# A nanobody against an endonuclease domain-containing protein

Our target was an endonuclease domain-containing protein from an Ignavibacteria bacterium: MRNPYEQIDMIKIARQMRKKMTPAERKLWERLRGRRLGGFKFLRQHVVRDSIADFYCHELRLIIEVDGEAHQSPIQQERDDERDFQLAAHGYCTVRVSNADVLTDLDAVCERLLDLIYAEIDHLL

We started from this nanobody, numbered sequentially along its chain: QVQLVETGGGLVQPGGSLKLSCAASGSISSFIAVGWYRQAPGKQRELVATMLGDYPKISEDSVKGRFTISRDNAKNTVYLQMNSLKPEDTAVYYCNAIGLAGGIQSYWGQGTQVTVSS

Here is the predicted structure of the unmutated complex.
């Protein structure tokens, strides 16, 4: 049985993380906030089930993660894959963007995100 | 239950204009996508235009340059502006909207008649 205080702790942690965004997260946030990307509403450092998403759009059930390092350990990659799988089983889609791409070619990152979003929702019509 | 309501149809002469509206009757917070469809007598329903988030697209070649789709987020309403209307545009026009309510849900209106005749 889940400890009820775990959800309160995660909300508090997410609030602290919003105060300490990385440079890449700050750059991407400026393109996401205020419905600037495709007219969709994104939240930052938002609790989604048992995880804190870097960015989350509830309208799309879309999670965006900014990966900090290009070569994560095999153990960390397995944990990321398991988390993405569990979220997908509950109807969430996770898209990962590299920290370096955000810092060096933010326009291309945003274009790729929009292409993915538009392709997904176009199929629903 | 939530239903979409199309308004703005009617009888118009060739070359005229109409503006269709698609709005929810009831409680729905926002649409992630809207499609306008039309069905002429004896023909299959066809997709005319889509609004994906805030991105408009005209899907039917015969109406490109004449029809424009737009959105008013404050009213959660999507419009189809139809200019330079021709008799072949005569049809019942339907809107289909996609929104989130516990899961992705599709909503259809009952249609509005557009008749282009001299």
């Amino acid at each position: 049985m889940r400890n009820p205080y775990e959800q309160i702790d995660m909300i508090k942690i997410a609030r602290q993380m919003r105060k300490k965004m990385t440079p890449a997260e700050r750059k991407l946030w400026e393109r996401l906030r205020g419905r600037r990307l495709g007219g969709f509403k994104f939240l930052r450092q938002h609790v989604v089930r048992d995880s804190i998403a870097d960015f989350y759009c509830h309208e799309l059930r879309l999670i965006i993660e900014v990966d900090g390092e290009a070569h994560q350990s095999p153990i960390q990659q397995e944990r990321d894959d398991e988390r993405d799988f569990q979220l997908a089983a509950h109807g969430y889609c996770t898209v990962r963007v590299s920290n370096a791409d955000v810092l060096t070619d933010l326009d291309a990152v945003c274009e790729r995100l929009l292409d993915l979003i538009y392709a997904e929702i176009d199929h629903l019509l | 239950q939530v239903q979409l309501v199309e308004t703005g149809g009617g009888l118009v002469q060739p070359g005229g204009s109409l503006k269709l509206s698609c709005a929810a009757s009831g409680s729905i917070s926002s649409f992630i996508a809207v499609g306008w469809y039309r069905q002429a007598p004896g023909k299959q329903r066809e997709l005319v235009a889509t609004m994906l988030g805030d991105y408009p697209k005209i899907s039917e070649d015969s109406v490109k340059g004449r029809f424009t789709i737009s959105r008013d987020n404050a009213k959660n309403t999507v419009y189809l502006q139809m200019n330079s209307l021709k008799p072949e545009d005569t049809a019942v026009y339907y809107c289909n909207a996609i929104g989130l309510a516990g899961g992705i849900q599709s909503y259809w209106g009952q249609g509005t008649q557009v008749t282009v005749s001299s």

All the structures and binding effects that follow were predicted by computer, not measured at the bench.

## 1. S30A, D54Y and G103P

Let's begin with the binder's Ser30, which hydrogen-bonded to target Glu59. Asp54 bonded to the backbone of target Gly38 and Gly39, and Gly103 grazed target Arg61. With S30A, D54Y and G103P, the binder was predicted to grip far more loosely than the starting design. No reliable placement emerged. Lost hydrogen bonds or a stiffened CDR3 could have been responsible.

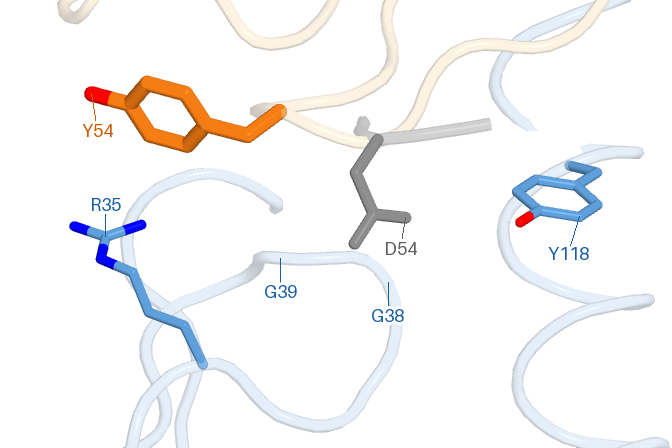
D54Y near target Arg35, Gly38, Gly39 and Tyr118, with the old side chain gray, the new one orange and target residues blue. The close-ups each come from a single predicted structure, whose polar contacts are dashed; the text goes by what most predictions agree on, which may be fewer bonds.

## 2. S29Q and G102D

Binder Ser29 had no lasting contact, and Gly102 only brushed target Arg61. Taking on S29Q and G102D brought essentially no change in predicted binding, so neither was kept. Neither new residue engaged the target, not even the aspartate, despite the arginine nearby.

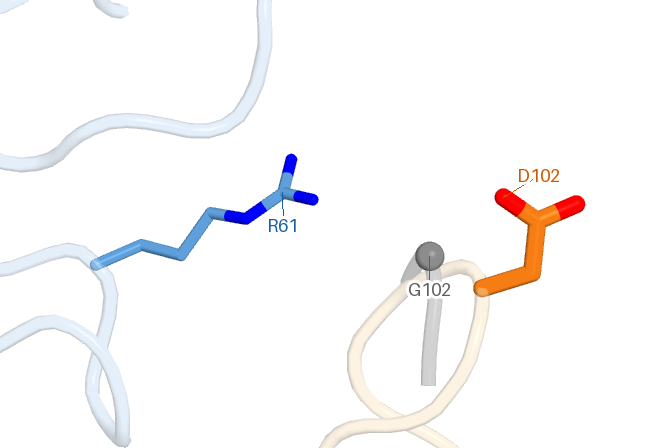
G102D with target Arg61.

## 3. I32Y and A33L

In CDR1, Ile32 rested against target Phe40, Glu59 and Leu60, and Ala33 against target Leu125. Following I32Y and A33L, predicted binding was sharply reduced. The complex became uncertain, perhaps because this largely hydrophobic patch lacked room for bigger side chains.

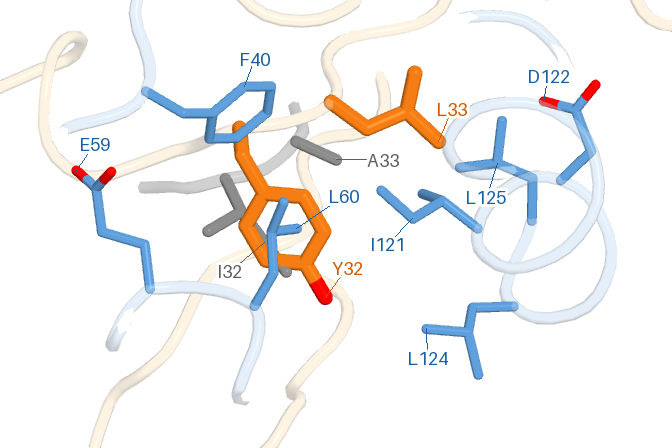
I32Y and A33L among target residues including Phe40, Glu59, Leu60 and Leu125.

## 4. S29Q and I32V

This variant changed the unengaged Ser29 and, again, Ile32, which lay on target Phe40, Glu59 and Leu60. It was predicted to bind much more strongly, and became the best design so far.

Val32 kept those partners and added Ile121, while Gln29 skimmed target Arg35 and Glu59. Binder Leu100 moved from target His58 to Leu60 and Leu124, and Ala101 took over His58. Valine, one carbon smaller, may have allowed closer seating, though it was never tried alone.

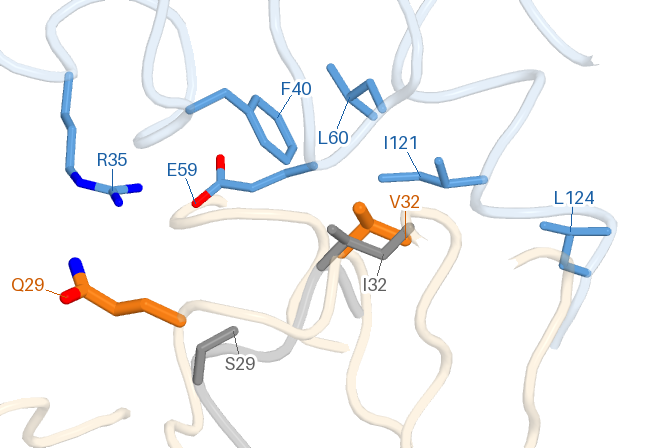
I32V and S29Q with target residues including Arg35, Phe40, Glu59, Leu60 and Ile121.

## 5. Q29E, I98R and L100D

Here came three charged substitutions. Binder Gln29 had skimmed target Arg35 and Glu59, Ile98 touched Leu124 and Leu125, and Leu100 touched Leu60 and Leu124. Predicted recognition was far poorer than in the best design so far.

Arg98 still touched Leu124 and bonded to its backbone, but Glu29 disengaged, Asp100 only grazed Glu59 and Arg61, and binder Ala101 lost its contacts. Charges were probably a poor match for the target's leucines.

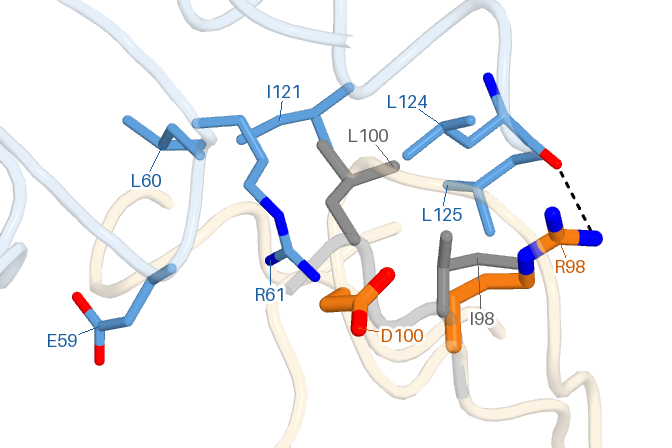
L100D and I98R with target residues including Glu59, Leu60, Arg61, Leu124 and Leu125.

## 6. V32P, Y55H and L100F

Binder Val32 sat in the patch around target Phe40, Tyr55 lay against Tyr118, and Leu100 spanned Leu60 and Leu124. The prediction placed this variant far below the best design so far, with no dependable binding geometry. Proline may have distorted CDR1, or the new rings may have fitted badly.

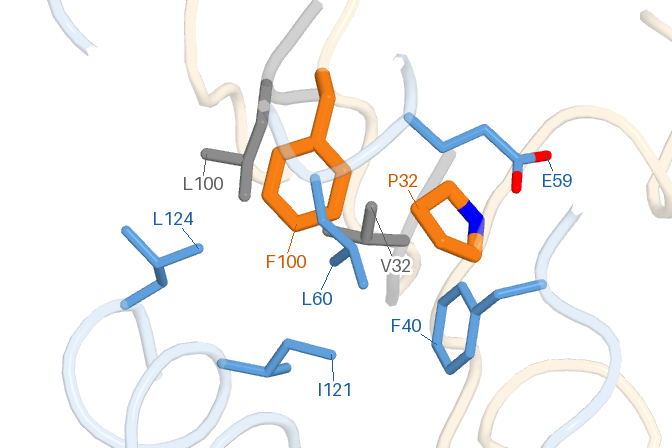
L100F and V32P with target Phe40, Glu59, Leu60, Ile121 and Leu124.

## 7. G53R and D54S

Now to CDR2, where Gly53 lightly touched target Gly38, Phe40 and Ile121, and Asp54 bonded to Gly38 and Gly39. Once both were replaced, the modelled grip was far looser and the placement unresolved. An arginine may simply not have fitted where glycine had been.

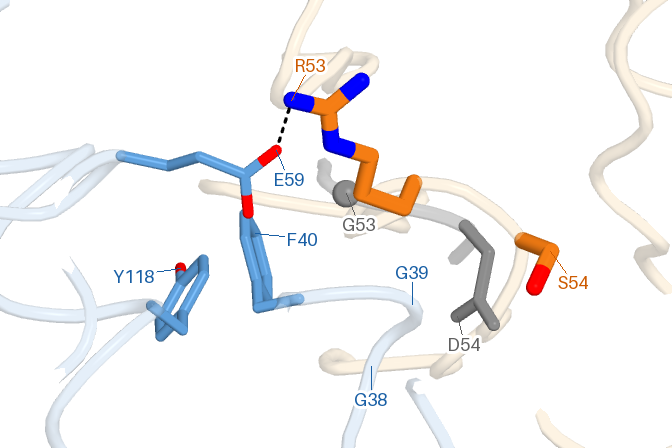
G53R and D54S with target Gly38, Gly39, Phe40, Glu59 and Tyr118.

## 8. T50S and L100G

These substitutions trimmed Thr50, which contacted target Leu125, and Leu100, which contacted Leu60 and Leu124. The result was a predicted loss of binding.

Ser50 only brushed Leu125, and Gly100 held nothing. Binder Leu47 reached Leu125, but Ala33 lost it, and Leu52 left target Ile121 and Asp122. Less buried hydrophobic surface was the likely cost.

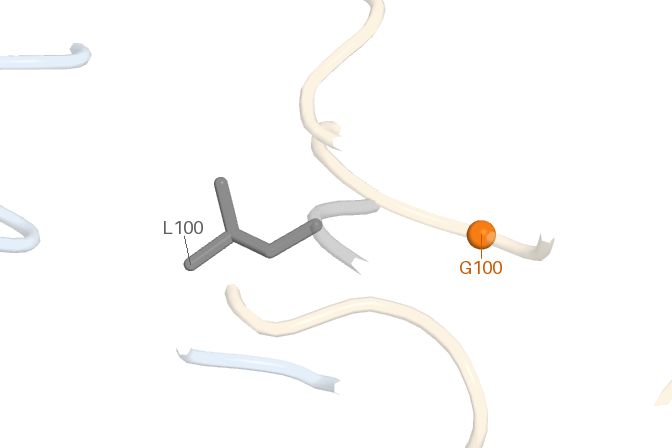
L100G, with the old binder laid onto the new pose and no target residue close enough to draw.

## 9. V32L, D54G and L100V

Binder Val32 occupied the Phe40 patch, Asp54 held the target's glycine loop, and Leu100 covered Leu60 and Leu124. Following these substitutions, predicted binding was greatly reduced, and no convincing complex formed. Leucine may have been an awkward shape at 32, or glycine may have loosened CDR2.

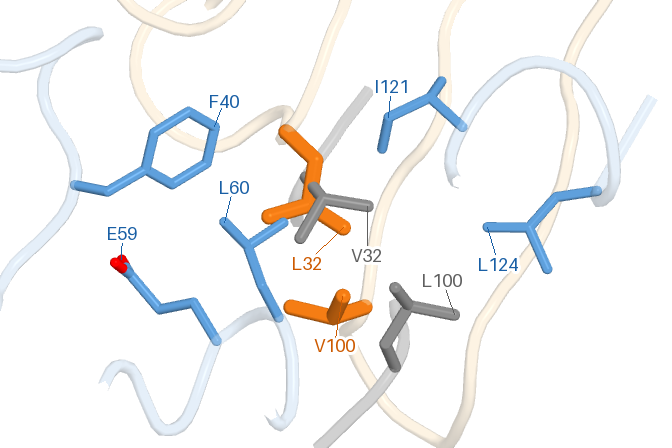
V32L and L100V with target Phe40, Glu59, Leu60, Ile121 and Leu124.

## 10. L52I and K57R

Binder Leu52 lay along target Tyr118, Ile121 and Asp122, and Lys57 formed a salt bridge with Asp122. This variant was predicted to bind more strongly, and both substitutions were carried forward.

Ile52 kept Tyr118 and Ile121 but not Asp122, Arg57 preserved the bridge, and binder Ala33 eased off Leu125. Arginine can meet a carboxylate with paired hydrogen bonds, which might have helped, but the contacts showed no obvious gain.

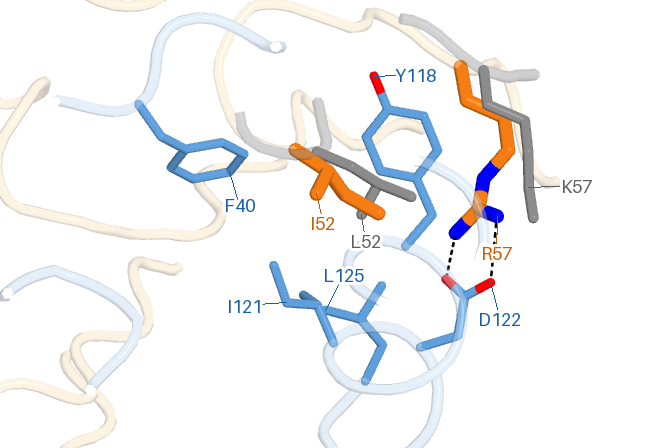
L52I and K57R with target residues including Tyr118, Ile121 and Asp122.

## 11. A33I, T50H and I52W

These positions faced the target's C-terminal end: Ala33 grazed Ile121 and Leu125, Thr50 touched Leu125, and Ile52 touched Tyr118 and Ile121. Predicted recognition of the target became far poorer, with no trustworthy placement. Enlarging all three probably crowded the surface.

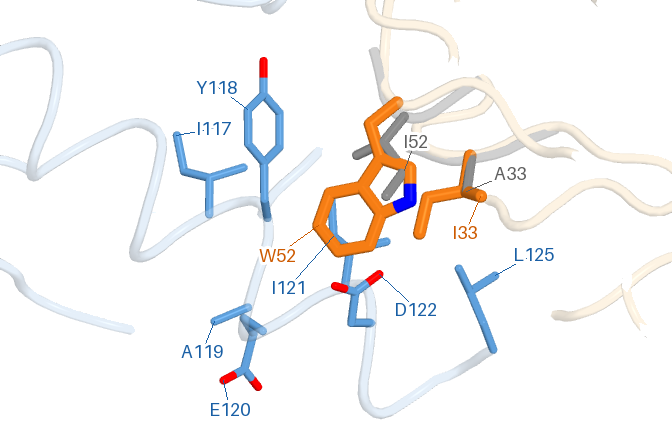
I52W and A33I, laid onto the earlier design's pose, near target residues including Tyr118, Ile121 and Leu125.

## 12. T50S, D54N and Y55F

Consider three conservative substitutions: at Thr50 beside target Leu125, Asp54 on Gly38 and Gly39, and Tyr55 against Tyr118. The prediction put this variant far below the best design so far. Its position on the target was uncertain, leaving no contacts to explain why such small changes cost so much.

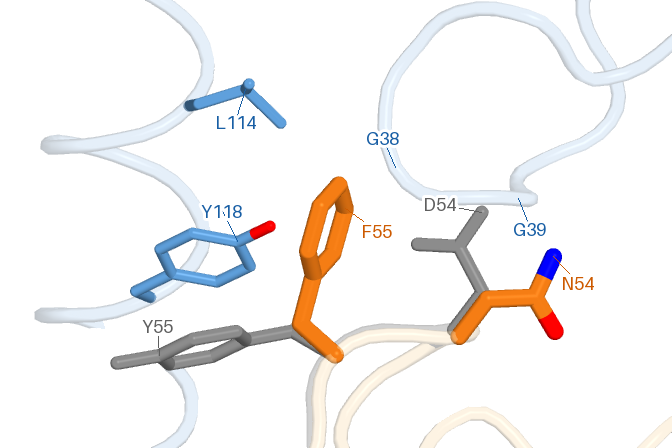
D54N and Y55F, laid onto the earlier design's pose, with target Gly38, Gly39, Leu114 and Tyr118.

## 13. I52L, I98L and G99S

Binder Ile52 touched target Tyr118 and Ile121, Ile98 touched Leu124, and Gly99 had no regular partner. With these substitutions, the binder was expected to grip more tightly, and it became the best design so far.

Both leucines kept the same partners, Ser99 stayed unengaged, and binder Thr50 lost Leu125. The contacts didn't explain the gain, though a subtly better fit or a steadier CDR3 might have.

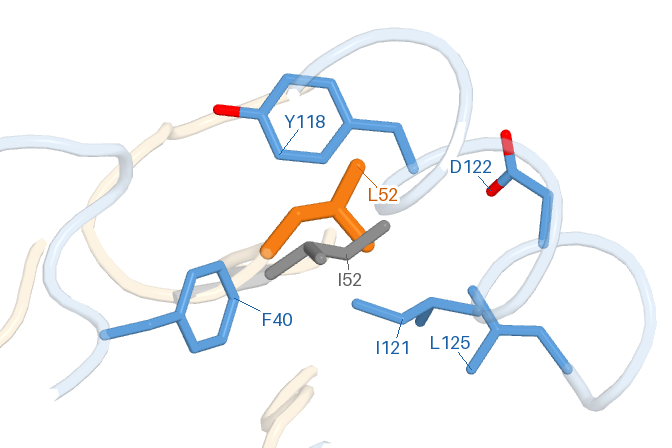
I52L with target Phe40, Tyr118, Ile121, Asp122 and Leu125.

## 14. A33T, G53S and L100F

Binder Ala33 brushed target Ile121 and Leu125, Gly53 brushed Gly38 and Phe40, and Leu100 lay on Leu60 and Leu124. Enlarging all three brought a large predicted loss of binding, and no settled complex. Those light touches may have marked places with little spare room.

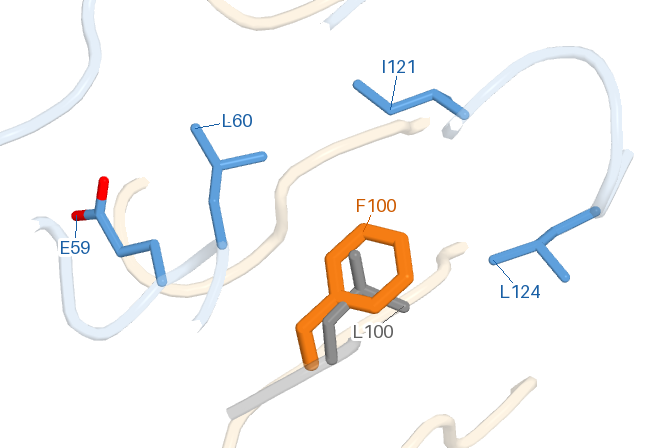
L100F, laid onto the earlier design's pose, with target Glu59, Leu60, Ile121 and Leu124.

## 15. Q29S and L98I

This variant restored two starting residues, replacing Gln29, by now resting on target Arg35, and Leu98, on Leu124. Predicted binding was reduced.

Ser29 lost Arg35. Yet Ile98 kept Leu124 and added Leu125, which binder Ala33, Tyr37 and Thr50 also engaged. Notice that more contact wasn't enough: glutamine's reach or leucine's shape apparently mattered more.

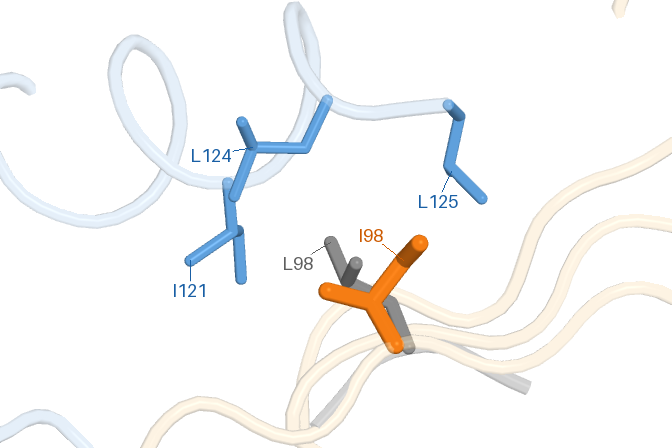
L98I with target Ile121, Leu124 and Leu125.

## 16. D54S and I104V

Binder Asp54 bonded to target Gly38 and Gly39, and Ile104 touched Leu124. This variant was predicted to bind about as strongly as the best design so far, and was not adopted.

Ser54 still hydrogen-bonded to both glycines, and Val104 kept Leu124. A negative charge at 54 thus seemed dispensable, which made G53R the likelier culprit in variant 7.

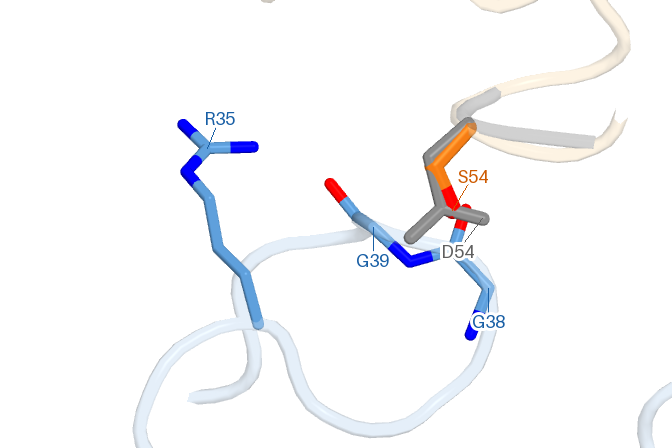
D54S with target Arg35, Gly38 and Gly39.

## What this target wants

The best design was variant 13, carrying S29Q, I32V, K57R, I98L and G99S, and it was predicted to bind far better than the start.

Here is its sequence: QVQLVETGGGLVQPGGSLKLSCAASGSIQSFVAVGWYRQAPGKQRELVATMLGDYPRISEDSVKGRFTISRDNAKNTVYLQMNSLKPEDTAVYYCNALSLAGGIQSYWGQGTQVTVSS

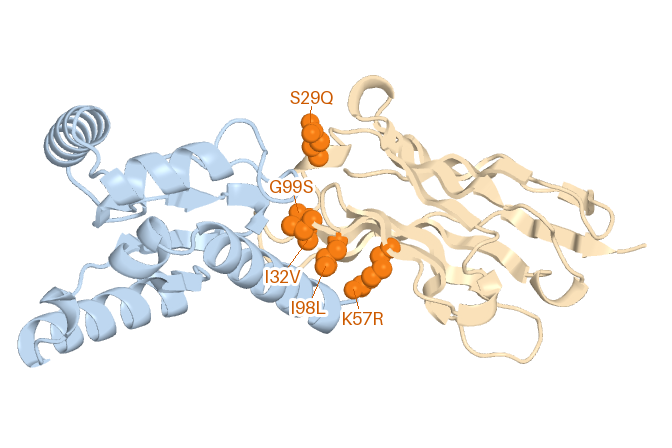
The final complex, with the target pale blue, the binder pale orange and side chains that differ from the start as orange spheres.

So what did the predictions favor? At the core, they favored snug aliphatic side chains: Val32 against target Phe40, Leu60 and Ile121, Leu52 against Tyr118 and Ile121, and Leu98, Leu100 and Ile104 around Leu124, with Leu100 also covering Leu60.

Around that core, they favored a small hydrogen-bonding residue at 54 for the target's glycine loop, Tyr55 against Tyr118, and a positive charge at 57 for Asp122. Binder Gln29 reached Arg35, and Ala101 met His58 and Arg61.

They disfavored variants with extra bulk at binder positions 32, 33 or 53, charges facing the target's leucines, or any of the replacements tried for Leu100, and more contact with Leu125 was no guarantee of a gain. Since substitutions always came in groups, these preferences remain inferences.